# An antibody Fv against the UPF0235 protein DCC88_12270

A phenylalanine at the end of a helix is the landmark of this site on UPF0235 protein DCC88_12270, from Spirobacillus cienkowskii. The site also takes in both ends of the target chain and a pair of strands joined by a loop. The binder is an antibody Fv. Every structure and outcome here comes from a computational prediction, and no binding has been measured.

Target sequence: MTIPTTIKIKVTTRAKTEKIKQEVLPDNSIFLRVYVTAPPEDGKANDAVIKLIAKSFGVSKSSVSIIKGQTSREKVLEIK

Starting design: VH: QVQLVQSGGEVKKPGASVKVSCKASGYLSDIYAISWVRQAPGQGLEWMGWIDPSDDKGKYAQKVQGRVSMTIDTHTSTANMELRSLRSDDTAVYYCAKLLILLLRSGKTYQMDVWGQGTTVTVSS VL: DVVMTQSPLSLPVTLGQPASISCRSSQSLVDSNGNNQLSWFQQRPGQSPRRLIYKASNRASGVPDRFSGSGSGTDFTLKISRVEAEDVGVYYCMQTLQLPLTFGGGTKVEIK

Computed backbone of the complex, before any changes:
């Protein structure tokens, strides 16, 4: 059994293109800025975030879950 | 699904240079880079190096240090590897592969998942 | 550099029988999150490598469940529960804990 990777992200919805950027904070902690074209409504942005992260990390969508911040632009993901 | 498509095979003489290109279909993001691996005929896999787009720093395998240059153009999603001063023992299939930078509580680790189709470089006199 | 040692170098197997490949690292592959940073790749004849397993035991998308990975620290195993004809090829382990990335020498699986 592996231990899942936990990643903090900030989501921008209705972006012109999908992309992920790495950010390093002054305390050397790391988070990802995640840009999706989907609107925020009806879980569409969350679905797009999960798809984009899974594609980028080379894992199945079922390996990616939002464990905190379901309705917030600041989220915590778990990646198995 | 990210796909990596490499340039065609090449035949070179000793002392020449070769440039192999690798185009990613899809997006190129700050959390991954293109890494290069080669395989001599009948031999195993040898990691050659990479350029991390987040800091523009490269790390090359010692055997090719000084002879190799790697670049990545995020606008075109294209990576290039140039190997100079070719020798017969540089004959190999050259692969690009997606190298994901995985964030940890302390530091980073890596994942290599998608590989290009390979580019055969033959160095003969 | 982390040295990766595979055994056996050649593994003839009978169709439908299990196969087991060993990989050993010169240092622990456990990362700061407690995960073992070890991947397994399959290279079929004439093809590029394909990832089978990551983090020692996670199957990559689309990999049949007859492939399983196990082990921790410095000792790792890839198992094929029932070898099929399409499983012929060379299998490599690779550590993903630190640069430079390093591979095992490979294990050639063939049907006898």
């Amino acid at each position: 059994m592996t231990i899942p990777t936990t990643i903090k992200i900030k989501v921008t919805t209705r972006a012109k293109t999908e992309k992920i950027k790495q950010e390093v904070l002054p305390d050397n902690s790391i988070f990802l800025r995640v840009y999706v074209t989907a609107p925020p409504e009806d879980g569409k942005a969350n679905d797009a975030v999960i798809k984009l992260i899974a594609k980028s990390f080379g894992v199945s969508k079922s390996s990616v879950s939002i464990i905190k911040g379901q309705t917030s632009r600041e989220k915590v993901l778990e990646i198995k | 699904q990210v796909q990596l498509v490499q340039s065609g095979g090449e035949v070179k003489k000793p002392g020449a240079s070769v440039k192999v290109s690798c185009k990613a279909s899809g997006y190129l993001s700050d959390i991954y880079a293109i890494s290069w691996v080669r395989q001599a005929p009948g031999q195993g896999l040898e990691w050659m190096g990479w350029i991390d787009p987040s800091d523009d720093k490269g790390k090359y395998a010692q055997k090719v240090q000084g002879r190799v240059s790697m670049t990545i153009d995020t606008h075109t999603s294209t990576a290039n590897m140039e190997l100079r001063s070719l020798r017969s023992d540089d004959t190999a299939v050259y692969y690009c592969a997606k190298l994901l930078i995985l964030l940890l509580r302390s530091g980073k680790t890596y994942q290599m998942d998608v590989w290009g189709q390979g580019t055969t470089v033959t160095v003969s006199s | 550099d982390v040295v990766m040692t595979q055994s056996p170098l050649s593994l003839p197997v009978t169709l439908g029988q299990p196969a087991s490949i060993s990989c050993r690292s010169s240092q622990s592959l456990v990362d700061s999150n407690g995960n073992n940073q070890l991947s397994w790749f399959q290279q079929r004849p004439g093809q590029s490598p394909r990832r089978l397993i990551y983090k020692a035991s996670n199957r990559a998308s689309g990999v049949p469940d007859r492939f399983s990975g196990s082990g921790s620290g410095t000792d790792f195993t890839l198992k094929i529960s029932r070898v099929e004809a399409e499983d012929v090829g060379v299998y490599y382990c690779m550590q993903t804990l630190q640069l430079p990335l390093t591979f095992g020498g490979g294990t050639k699986v063939e049907i006898k």

Residues are numbered sequentially along each chain, not by an antibody scheme. Each variant is built on and compared with the working design, meaning the best one so far.

## CDR-H1, CDR-H3 and the light-chain loops

The first variant pairs heavy-chain Asp30Thr in CDR-H1 with light-chain Asn58Asp in CDR-L2. The original aspartate rests against target Lys21, and the asparagine touches and hydrogen-bonds to target Thr2. Computed binding goes down, so the starting sequence remains the working design. The variant cannot be placed reliably on the target. Losing a negative charge beside a lysine could be costly, as could losing an amide hydrogen-bond donor, but this pair does not separate the two.

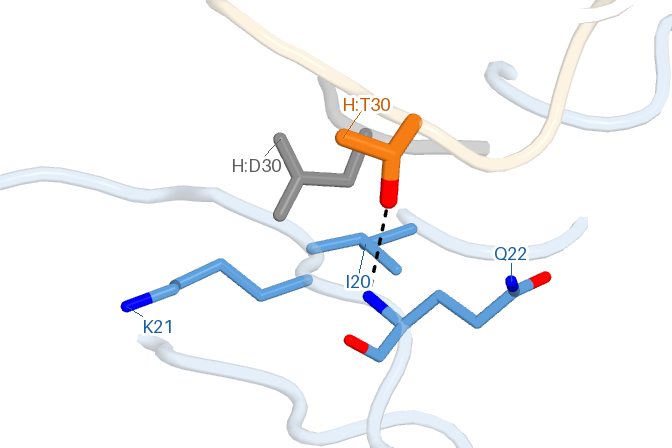
Heavy-chain Asp30Thr near target Ile20, Lys21 and Gln22, with the old side chain in gray, the new one in orange and the target residues in blue. In every panel, a dashed line is a polar contact in that particular model; the text goes by what most predictions agree on, which may be fewer bonds.

Heavy-chain Leu104Gln puts a polar amide in place of a CDR-H3 leucine that has no consistent target contact in the starting design. The replacement is computed to be unfavorable and is dropped. With no dependable model of the new complex and no clear contact to lose, the result has no structural explanation.

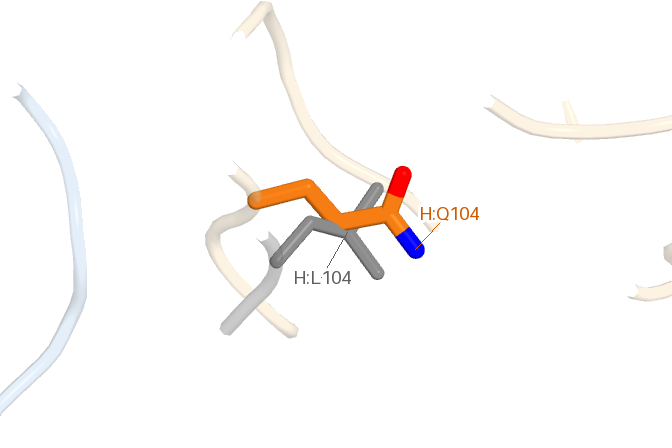
Heavy-chain Leu104Gln, with no target residue near enough to be drawn.

In CDR-L1, light-chain Asn33His changes a residue that only grazes target Ile3 and Thr5. This variant is inferior by the score and is set aside. Its position on the target is uncertain. The ring may fit less easily than the smaller amide, though such faint contacts are thin evidence.

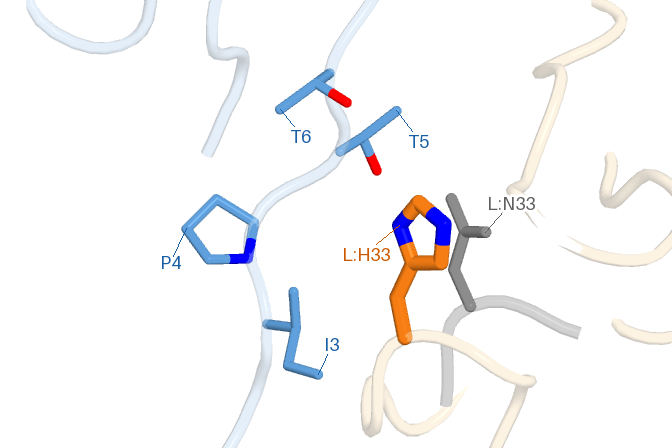
Light-chain Asn33His beside target Ile3, Pro4, Thr5 and Thr6.

## The helix end and the target's termini

Heavy-chain Leu100Gly comes together with light-chain Lys55Thr. The leucine lies against the ring of target Phe57, the landmark phenylalanine, while the lysine lies against target Thr2. Computed binding falls, and neither replacement is kept. No trustworthy arrangement of the complex emerges. Glycine removes a hydrophobic side chain and loosens the backbone, and threonine has much less reach than lysine, so either could contribute.

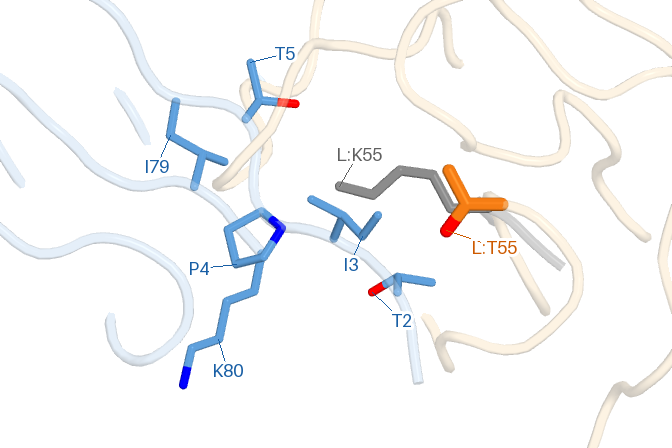
Light-chain Lys55Thr, overlaid on the working design's pose, with target Thr2 through Thr5, Ile79 and Lys80.

Light-chain Lys55Asn alters the same CDR-L2 neighbor of target Thr2, this time as a single replacement. It is computed to be unfavorable, and the lysine stays. The new contacts cannot be read with confidence. Asparagine is shorter and uncharged, which suggests that the position makes use of lysine's length, its charge or both.

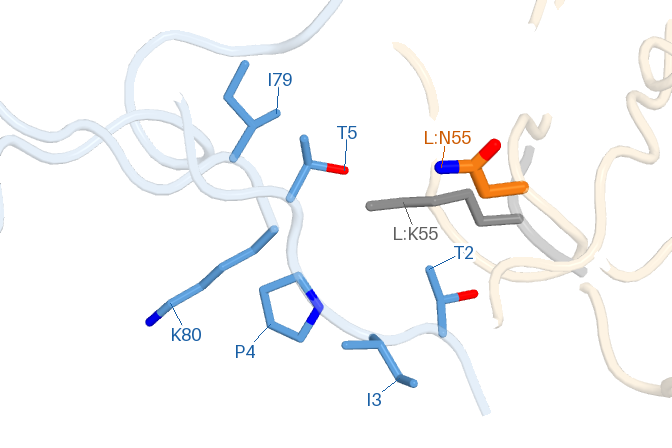
Light-chain Lys55Asn facing target Thr2 through Thr5, Ile79 and Lys80.

Light-chain Asn58Asp now appears alone, at the residue that hydrogen-bonds to target Thr2. By the score it is inferior to the working design, so it carries a cost even without the heavy-chain change that accompanies it in the first variant. The binding geometry is unresolved. Aspartate has nearly the shape of asparagine, so the likely cause is the added charge or the missing donor.

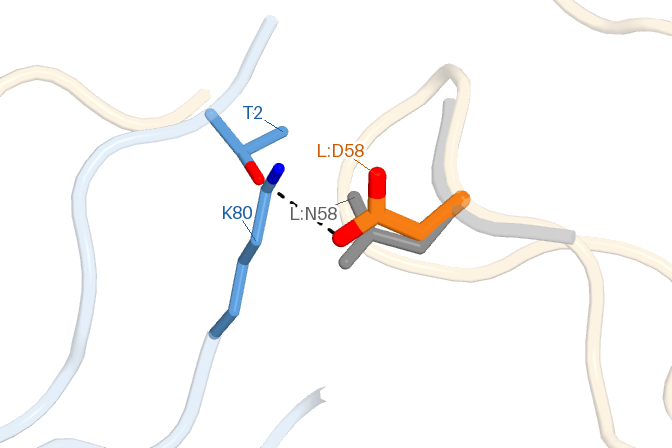
Light-chain Asn58Asp with target Thr2 and Lys80.

## CDR-H1 at the target's strand

Heavy-chain Asp30Ser places a small hydroxyl side chain where the aspartate meets target Lys21. Computed binding drops, and the aspartate is retained. The prediction does not settle on a placement. Both serine and the earlier threonine give up the negative charge, which is consistent with a useful attraction to the lysine, although only serine is tested alone.

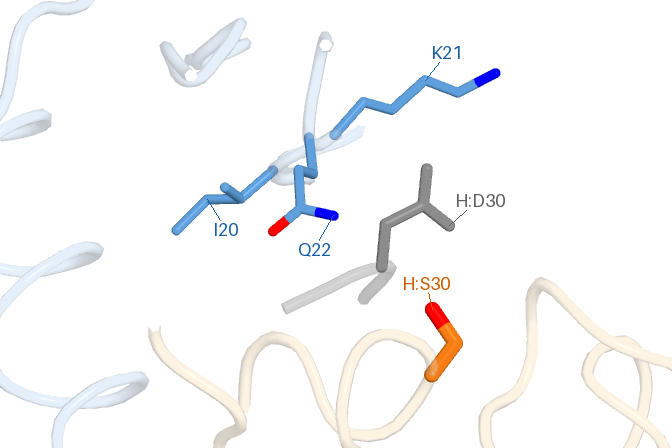
Heavy-chain Asp30Ser, superimposed on the working design's pose, near target Ile20, Lys21 and Gln22.

## CDR-L1 and CDR-L2 along the N-terminal segment

Light-chain Asn35Phe replaces an asparagine that sits against target Ile3 and hydrogen-bonds to its backbone. The change is computed to be unfavorable and is discarded. Where the ring would lie is unclear. A phenylalanine side chain cannot make that hydrogen bond, and its added bulk may be hard to accommodate so close to the target's main chain.

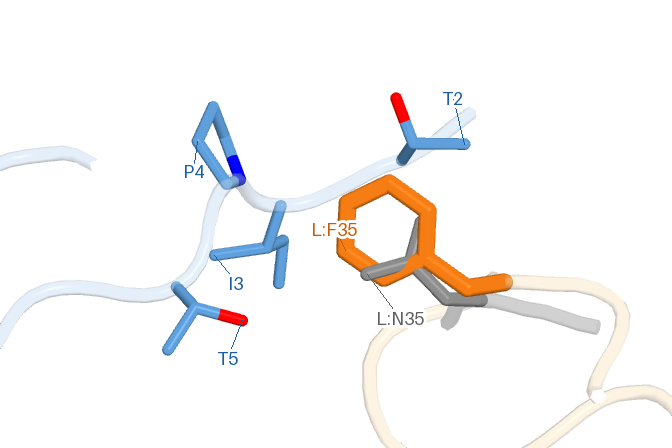
Light-chain Asn35Phe alongside target Thr2, Ile3, Pro4 and Thr5.

Light-chain Lys55Thr returns on its own, again changing the lysine that touches target Thr2. The variant is inferior by the score, leaving the working design as it is. It yields no reliable contacts, but threonine and asparagine agree in suggesting that a short, neutral side chain serves poorly here. Since this replacement is costly alone, the earlier paired loss cannot be pinned on heavy-chain Leu100Gly.

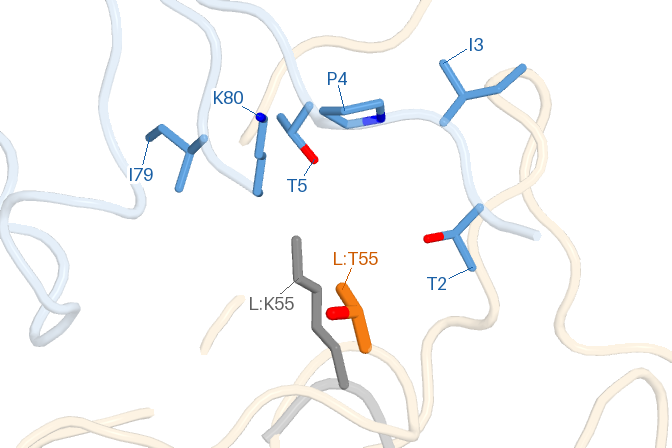
Light-chain Lys55Thr next to target Thr2 through Thr5, Ile79 and Lys80.

Light-chain Asp31Asn removes the charge from a CDR-L1 residue with no persistent target contact. Computed binding goes up, and this variant becomes the working design. The asparagine has no regular partner on the target either. The differences appear in CDR-H3, where heavy-chain Arg105 comes to rest on target Ser29 and heavy-chain Leu103 leaves target Ile30. An indirect effect through charge or loop conformation is possible, but contacts at the replaced position do not explain the gain.

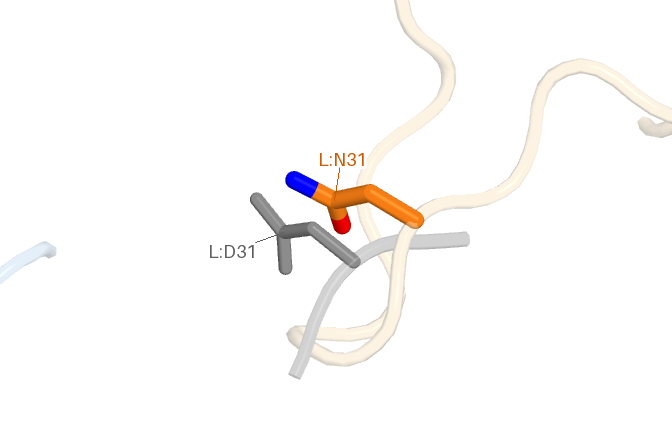
Light-chain Asp31Asn, with no target residue within drawing range.

## Heavy-chain loops around the helix

Heavy-chain Leu100Tyr and Leu104Val are made together. In the current working design, the first leucine contacts target Phe57 and the second now touches target Thr5. Computed binding goes down sharply, and the pair is rejected. The complex is too uncertain to show new contacts. Tyrosine may crowd the phenylalanine, and valine may fall short of the threonine, but their shares of the loss are unknown.

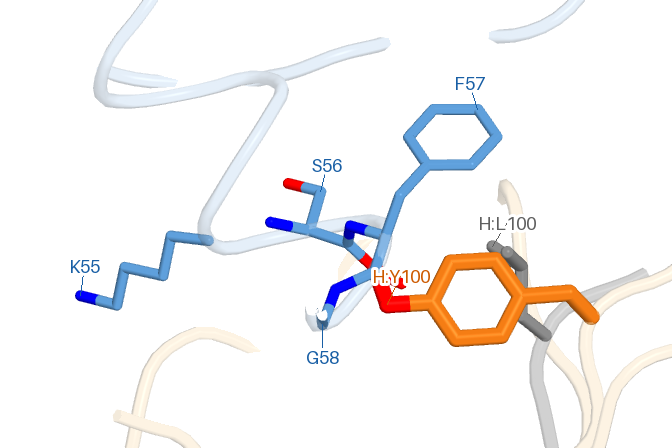
Heavy-chain Leu100Tyr with target Lys55, Ser56, Phe57 and Gly58.

Heavy-chain Gln111Trp brings a large aromatic group to a CDR-H3 position that has no lasting contact with the target. It is computed to be unfavorable, so the glutamine remains. The tryptophan does reach target Phe57. Light-chain Arg51 also gains a hydrogen bond to that residue's backbone, and light-chain Ser61 meets target Val59, while heavy-chain Asp30 loses a hydrogen bond to the backbone of target Gln22. The bulky ring may shift the Fv toward the helix at the strand's expense. Added contacts do not guarantee better predicted binding.

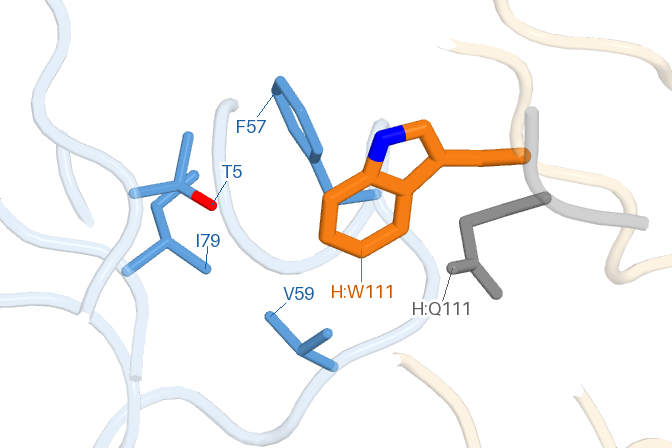
Heavy-chain Gln111Trp among target Thr5, Phe57, Val59 and Ile79.

The next variant combines heavy-chain Tyr27Leu and Ile101Met. The tyrosine leans on target Leu52 and hydrogen-bonds to target Ser56, whereas the isoleucine just brushes target Gln22. The pair is superior by the score, and both replacements join the working design.

The new leucine holds no stable contact, but the methionine's backbone hydrogen-bonds to target Gln22. Heavy-chain Tyr32 now touches target Ser56, and heavy-chain Arg105 moves from target Ser29 to Asn28, bonding to it through its own backbone. The hydrogen bond from heavy-chain Asp30 to the backbone of target Gln22 is lost here too, so that loss alone cannot decide an outcome. Exchanging a beta-branched isoleucine for a flexible methionine may help CDR-H3 lie along the strand, although neither replacement is tested separately.

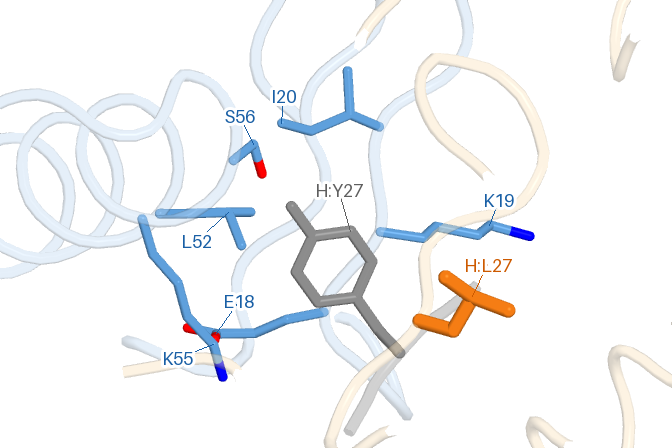
Heavy-chain Tyr27Leu with target residues including Ile20, Leu52, Lys55 and Ser56.

## CDR-H3 between the strand-linking loop and the helix

Heavy-chain Leu104Gln is made again, now in a working design where the leucine lies against target Ile30. This time computed binding rises, and the replacement is carried forward. Glutamine keeps that contact and adds a hydrogen bond to the backbone of target Asn28. Nearby, heavy-chain Arg105 gains a hydrogen bond to the backbone of target Pro26, and heavy-chain Ser106 gains one to target Asn28. The same replacement is unfavorable in the starting design, so the intervening changes probably position CDR-H3 where the amide can find a partner.

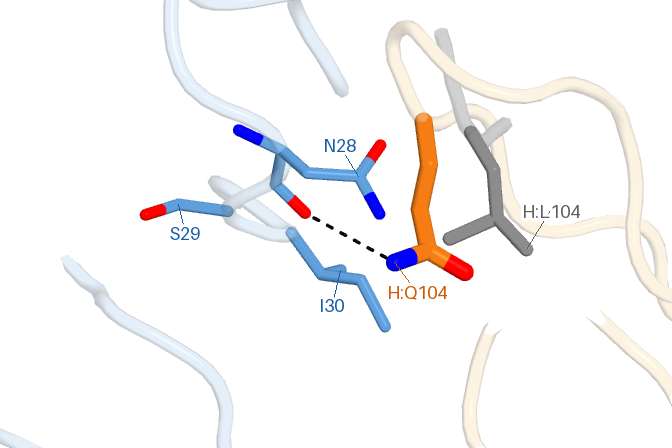
Heavy-chain Leu104Gln beside target Asn28, Ser29 and Ile30.

Heavy-chain Leu102Gln applies the same chemical exchange to a leucine that presses against target Phe57. The variant is far inferior by the score and is not adopted. No credible bound arrangement is predicted. Most likely a polar amide is a poor substitute for a hydrocarbon against the aromatic ring, where it would shed water without gaining a good hydrogen-bond partner.

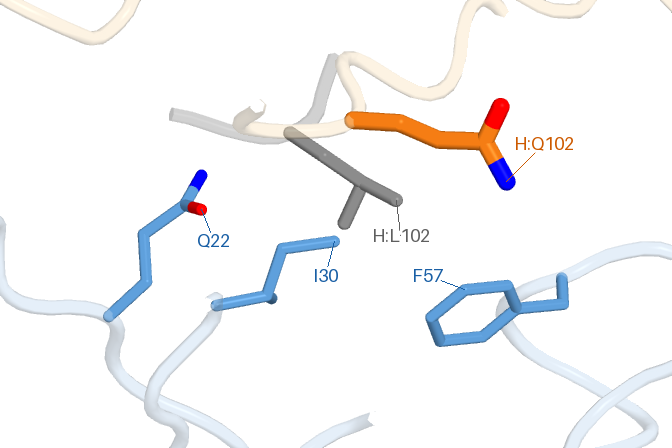
Heavy-chain Leu102Gln, laid over the working design's pose, with target Gln22, Ile30 and Phe57.

## The whole interface

The best design overall carries light-chain Asp31Asn and heavy-chain Tyr27Leu, Ile101Met and Leu104Gln. Its computed binding is far above that of the starting design, and its interface is predicted with moderate confidence.

Final design: VH: QVQLVQSGGEVKKPGASVKVSCKASGLLSDIYAISWVRQAPGQGLEWMGWIDPSDDKGKYAQKVQGRVSMTIDTHTSTANMELRSLRSDDTAVYYCAKLLMLLQRSGKTYQMDVWGQGTTVTVSS VL: DVVMTQSPLSLPVTLGQPASISCRSSQSLVNSNGNNQLSWFQQRPGQSPRRLIYKASNRASGVPDRFSGSGSGTDFTLKISRVEAEDVGVYYCMQTLQLPLTFGGGTKVEIK

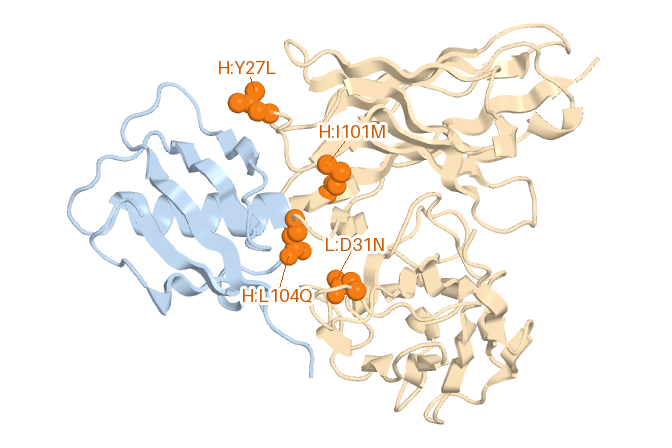
The final complex, with the target in pale blue, the binder in pale orange and the side chains that differ from the start as orange spheres.

At the helix, the predictions favor aliphatic side chains against target Phe57, supplied by heavy-chain Leu102 and Leu100. The evidence is firmer for the former, since the latter is changed only in pairs. Heavy-chain Lys98 and light-chain Arg51, both untested, hydrogen-bond to the target backbone on either side.

Along the strand and loop, they favor a CDR-H3 that forms hydrogen bonds. Heavy-chain Met101 and Leu103 engage target Gln22 through their backbones, and heavy-chain Gln104, Arg105 and Ser106 engage the loop at target Pro26 and Asn28. The glutamine helps only in the later background, with the other retained replacements present. Near target Lys21, the acidic heavy-chain Asp30 is preferred.

At the target's N-terminus, the predictions favor the amides of light-chain Asn35 and Asn58 and the long, basic light-chain Lys55, with asparagines at the more peripheral light-chain positions 31 and 33. They argue against shortening that lysine, adding an acid beside target Thr2, putting rings beside target Ile3, and bringing either a tryptophan at heavy-chain position 111 or a polar amide at heavy-chain position 102 up to target Phe57.